The nanobody covered the β-sheet face and adjoining loops of an RRM domain-containing protein from Phytophthora, a surface where hydrophobic and aromatic side chains lie among charged ones. All structures and outcomes described here were computed, and none was measured in an assay.

Target sequence: MLSTHVSVIGLHWKTDETRLREVFANYGTLEEADLVTPEYSSMHLWASLVYSTFDEALEATSEMNGQELDGRLLRVSIVDPPMEDDPAAN

Starting nanobody: DVQLVESGGGLVQPGGSLRLSCAYSGSISSIDFMDWYRQAPGKERELVAGIEIGGTNYADSTNYADSVKGRFTISRDSAKNTVYLQMNSLKPEDTAVYYCNAIVVGFKSGKHYWGQGTQVTVSS

Predicted structure:
Amino acid sequence: MLSTHVSVIGLHWKTDETRLREVFANYGTLEEADLVTPEYSSMHLWASLVYSTFDEALEATSEMNGQELDGRLLRVSIVDPPMEDDPAAN
Amino acid sequence: DVQLVESGGGLVQPGGSLRLSCAYSGSISSIDFMDWYRQAPGKERELVAGIEIGGTNYADSTNYADSVKGRFTISRDSAKNTVYLQMNSLKPEDTAVYYCNAIVVGFKSGKHYWGQGTQVTVSS
Repeated sequence: MLSTHVSVIGLHWKTDETRLREVFANYGTLEEADLVTPEYSSMHLWASLVYSTFDEALEATSEMNGQELDGRLLRVSIVDPPMEDDPAAN
Repeated sequence: DVQLVESGGGLVQPGGSLRLSCAYSGSISSIDFMDWYRQAPGKERELVAGIEIGGTNYADSTNYADSVKGRFTISRDSAKNTVYLQMNSLKPEDTAVYYCNAIVVGFKSGKHYWGQGTQVTVSS
């Protein structure tokens, strides 16, 4: 199964959702775009994106991995979809 | 799983220096960030310095809290699987338990691995 989920690591800490969507909507339809900060950290910002198709996720990754955004070098990769809740939990 | 072991803490006079080490092992190829945190009594845990680990063709990137910029240096020796925190010009305000943290980026979350901490005390 080909993933439509993309992780964007290395974002400038001032990046907001509007900026994120301006950049990454160029590669396809974003069903989800979420900024993630670790629980105890304000230094790290990454994003979790969901495109409508694998080809869009692949294009975003190909175009943006290793590119600078706002002076920071991005690491962009296709990632496995998150697992659902533990099946034993219900 | 990732295991982290800190060392190098101790008692030092103001203006002194210490170097903390964090040896990491286990599933280390998946680690995206390595950070140092500290927690003083009665205060919240705060990030001190961090490394964004670069991929095969990319160098590591470092970040620092404003309170330690110019005094602390974070570095990584990938051959030794160790992250260091060089702390110079230490002040009483730097007194805390220092924790090493590794972060594996997940979707909409991160998985954190923590060491047990090492005490740094800056006192005359």

Each variant was built on the template, the best design up to that point.

The first variant combined F to V at position 33 in CDR1 with F to L at position 107 in CDR3, and scored far below the template. Binder F33 had rested against target I9, H44 and W46, and F107 against target H5, S48, L49, V50 and P82. With both rings gone, the complex could not be modelled reliably.

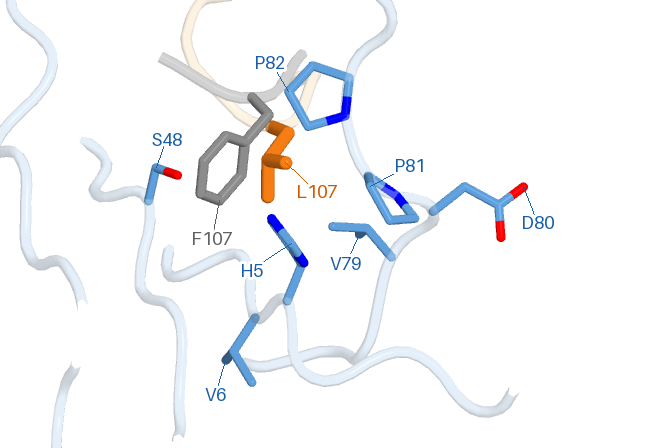
F to L at position 107, with the old side chain gray, the new one orange, and target residues including H5, V79 and P82 blue. The close-ups each come from a single predicted structure, whose polar contacts are dashed; a bond that most other predictions lack is treated as absent in the text.

Two CDR1 swaps, D to L at position 32 and D to Y at position 35, were together predicted to be deleterious. Binder D32 had formed a salt bridge with target R75, and D35 a hydrogen bond with target H44. The new pose was uncertain, and losing either polar contact could have been responsible.

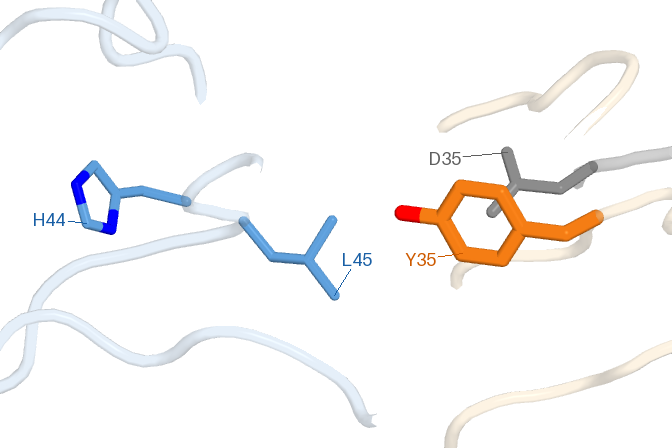
D to Y at position 35, beside target H44 and L45.

Alone, F to L at position 107 scored far below the template and gave no dependable pose. Leucine is still hydrophobic, so the patch around target H5, V50 and P82 probably needed the reach and flat face of a ring.

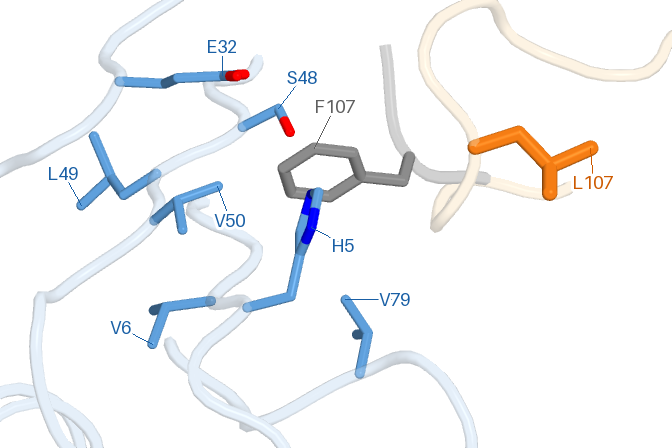
F to L at position 107, among target H5, S48, L49 and V50.

Pairing F to N at position 33 with H to V at position 112 in CDR3 was predicted to be strongly deleterious. Binder H112 had only grazed target P38 and E39, making lost ring packing on target I9, H44 and W46 the likelier cause, though no trustworthy pose confirmed this.

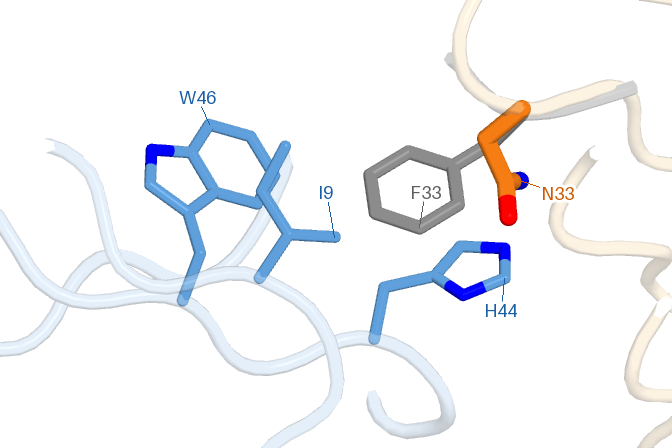
F to N at position 33, laid onto the template's pose near target I9, H44 and W46.

E to T at position 52 in CDR2, with H to W at position 112, was predicted to be neutral, and neither was kept. Threonine gave up a salt bridge to target R72, while tryptophan settled against target P38 and W46. Binder F107 also reached target V79, and binder S109 gained a backbone hydrogen bond to target W46. Gains and losses may have cancelled.

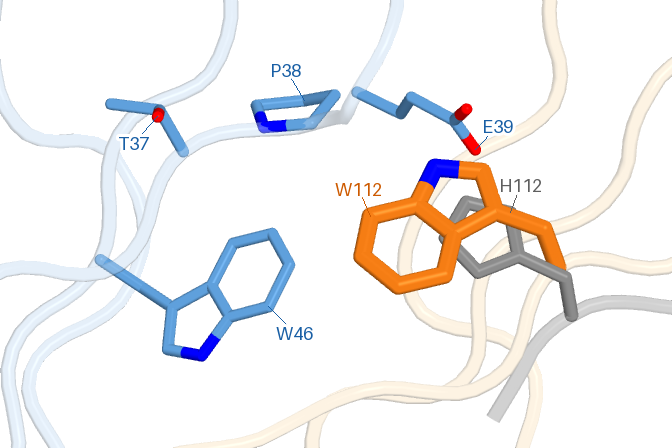
H to W at position 112, with target P38, E39 and W46.

A variant carrying E to L at position 52 and I to L at position 103 in CDR3 scored below the template. It removed the charge facing target R72 and reshaped the side chain lying on target P38. Its placement was unclear, and the two effects could not be separated.

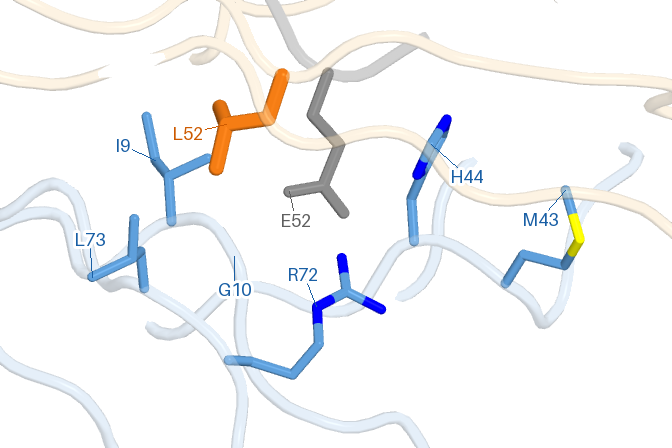
E to L at position 52, near target I9, H44 and R72.

In CDR3, V to L at position 105 plus K to L at position 108 was predicted to be highly deleterious. Binder V105 had fitted against target I9 and W46, and K108 had formed salt bridges with target E32 and D34. No reliable pose emerged; crowding, lost charge pairing or both were plausible causes.

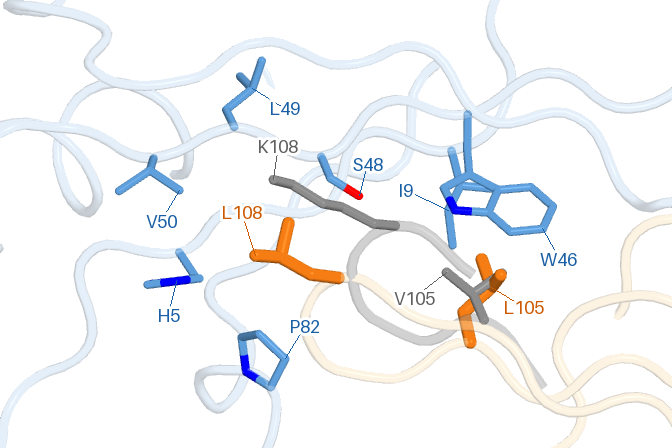
V to L at position 105 and K to L at position 108, laid onto the template's pose by target I9, W46 and S48.

The single swap F to S at position 33 scored far below the template, leaving the binding mode unresolved. A small polar serine presumably could not cover target I9, H44 and W46 as the ring had.

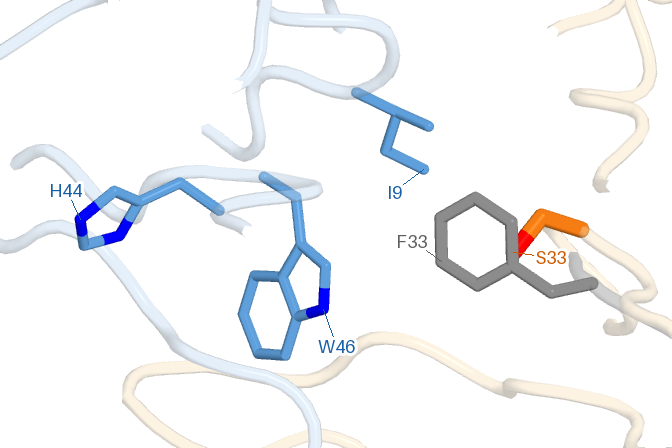
F to S at position 33, facing target I9, H44 and W46.

Combining E to Y at position 52 with F to Y at position 107 was predicted to be deleterious. The pair removed the acid opposite target R72 and added a hydroxyl to the ring beside target V50 and P82. The pose was doubtful, and neither swap's share could be assigned.

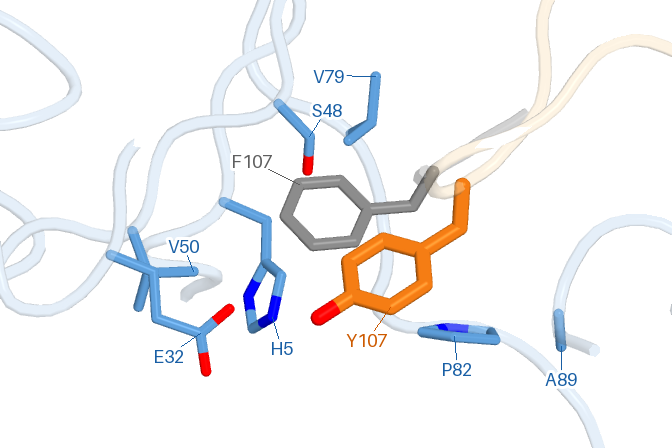
F to Y at position 107, with target H5, S48, V50 and P82.

G to Y at position 106 in CDR3, with H to N at position 112, scored above the template and replaced it. Binder Y106 lay against target D86 and A88 and hydrogen-bonded to D86, whereas glycine had only skimmed target W46 and S48. Binder N112 made no lasting contact. In the framework, Y37 gained a hydrogen bond to the backbone of target Y40, and L47 left target S41. Binder F107 shifted from target S48 and V50 to D80, adding a backbone hydrogen bond to target W46.

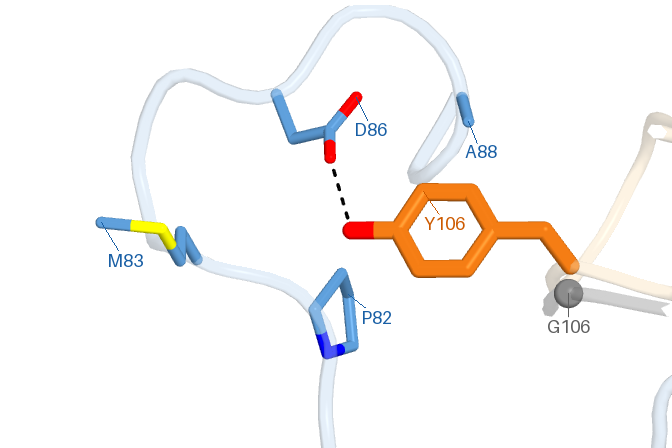
G to Y at position 106, near target P82, D86 and A88.

Y to A at position 106 scored about level with the new template, which stayed in place. The contacts with target D86 and A88 vanished, as did the new hydrogen bonds from binder Y37 and F107, while F107 regained target S48, L49 and V50. The tyrosine thus seemed dispensable, and the earlier gain may have come from N112 or simply from replacing a flexible glycine.

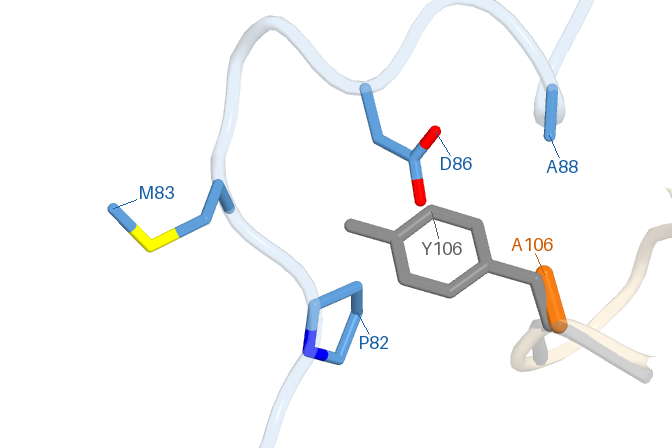
Y to A at position 106, near target M83, D86 and A88.

Swapping V to Y at position 105 was predicted to be strongly deleterious. No convincing complex formed in the model, perhaps because the space beside target I9 and W46 was too tight for a ring. That reading also fitted the earlier variant with leucine here.

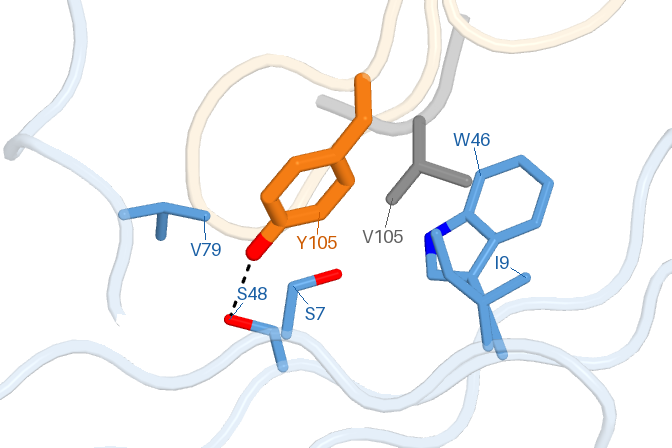
V to Y at position 105, among target S7, I9, W46 and S48.

Y to I at position 58 in CDR2, together with Y to L at position 106, was predicted to be beneficial, and both entered the template. Binder I58 kept the tyrosine's contacts with target G66 and L73, while L106 merely brushed target D86. Framework N63 gained a hydrogen bond to target R72, binder F107 traded target D80 and P81 for S48 and V50, and binder I103 lost target W46. These scattered changes did not single out either swap.

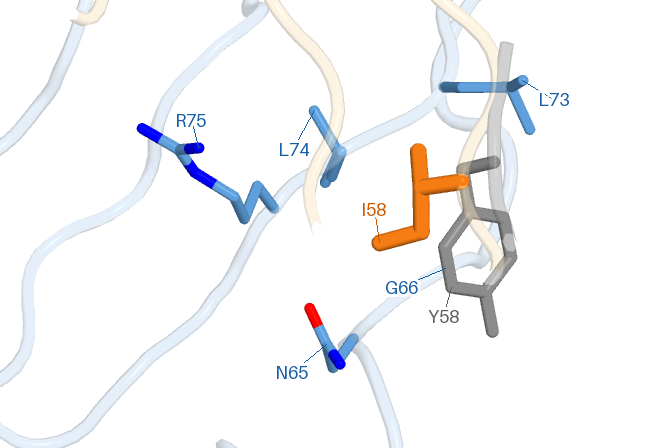
Y to I at position 58, beside target G66, L73 and R75.

With D to L at position 32 and I to L at position 58, the design scored far below the template and could not be placed with confidence. Both variants lacking binder D32 had lost ground, which hinted that its salt bridge to target R75 mattered. However, that swap was never isolated, and altered branching against target G66 and L73 may have contributed.

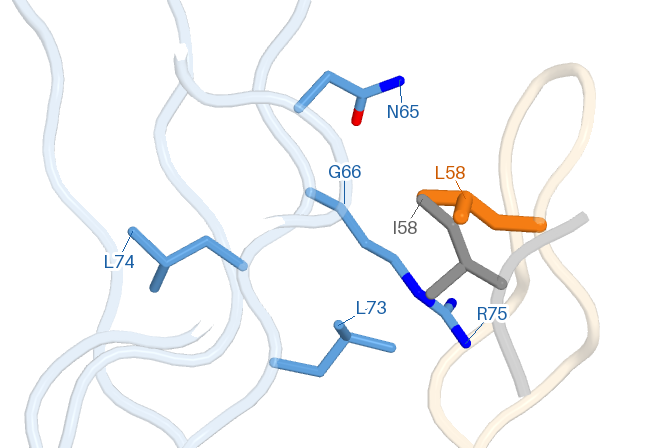
I to L at position 58, beside target G66, L73 and R75.

By itself, E to Y at position 52 scored below the template. Tyrosine leaned on target I9 and G10 and hydrogen-bonded to the backbone of target I9, L73 and R75. These contacts apparently did not repay the loss of glutamate's salt bridge to target R72 and hydrogen bond to target H44.

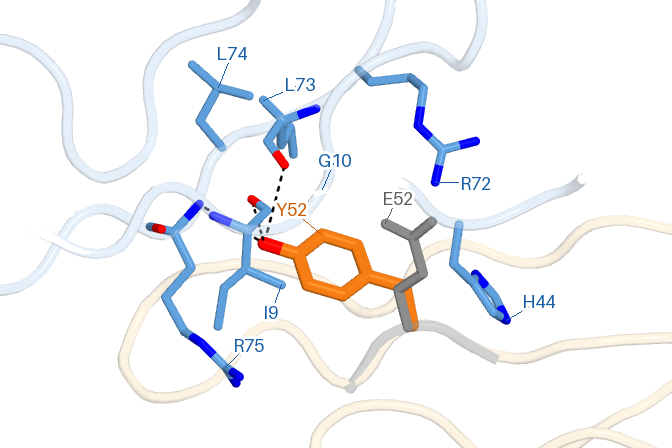
E to Y at position 52, among target I9, G10, H44, R72 and R75.

F to W at position 107 was predicted to be beneficial and was kept. The indole retained contact with target H5, S48, V50, V79 and P82 and added L49. Next to it, binder K108 recovered its packing against target D34 and its backbone hydrogen bond to target S48. The broader ring probably filled this patch more fully and steadied the loop.

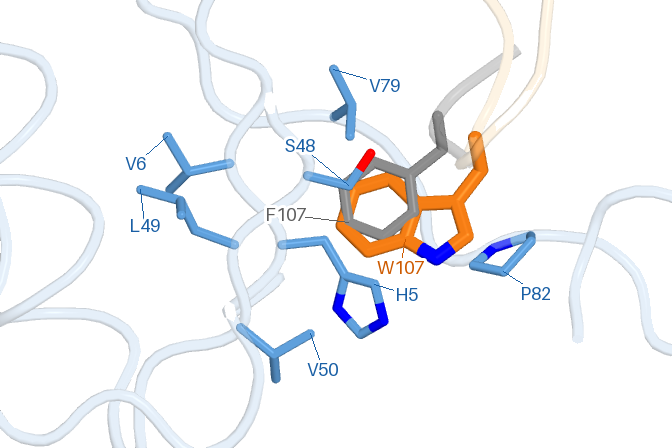
F to W at position 107, among target H5, S48, L49, V50, V79 and P82.

That variant was the best overall. Carrying I58, L106, W107 and N112, it scored far above the starting nanobody and had a confidently predicted interface.

Final nanobody: DVQLVESGGGLVQPGGSLRLSCAYSGSISSIDFMDWYRQAPGKERELVAGIEIGGTNIADSTNYADSVKGRFTISRDSAKNTVYLQMNSLKPEDTAVYYCNAIVVLWKSGKNYWGQGTQVTVSS

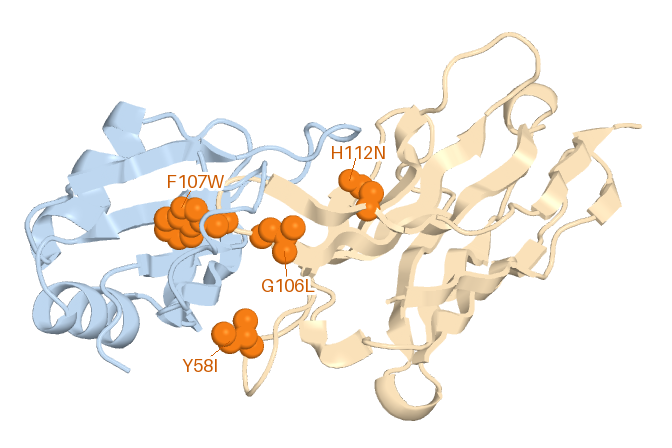
The final complex, with the target pale blue, the binder pale orange, and side chains that differ from the start as orange spheres.

The predictions favored a binder that covered the sheet with aromatic rings: phenylalanine at position 33 over target I9, H44 and W46, and tryptophan at 107 over target H5, V50 and P82, with a compact valine at 105. Around this core they favored keeping the polar partners, binder E52 for target R72 and H44, D32 for target R75, D35 for target H44, and K108 for target E32 and D34, although the last three were changed only in paired swaps. Isoleucine suited position 58, and positions 106 and 112 accepted varied side chains. The predictions argued against small or aliphatic replacements for the two rings, extra bulk at 105, and exchanging the charged residues for leucine or tyrosine.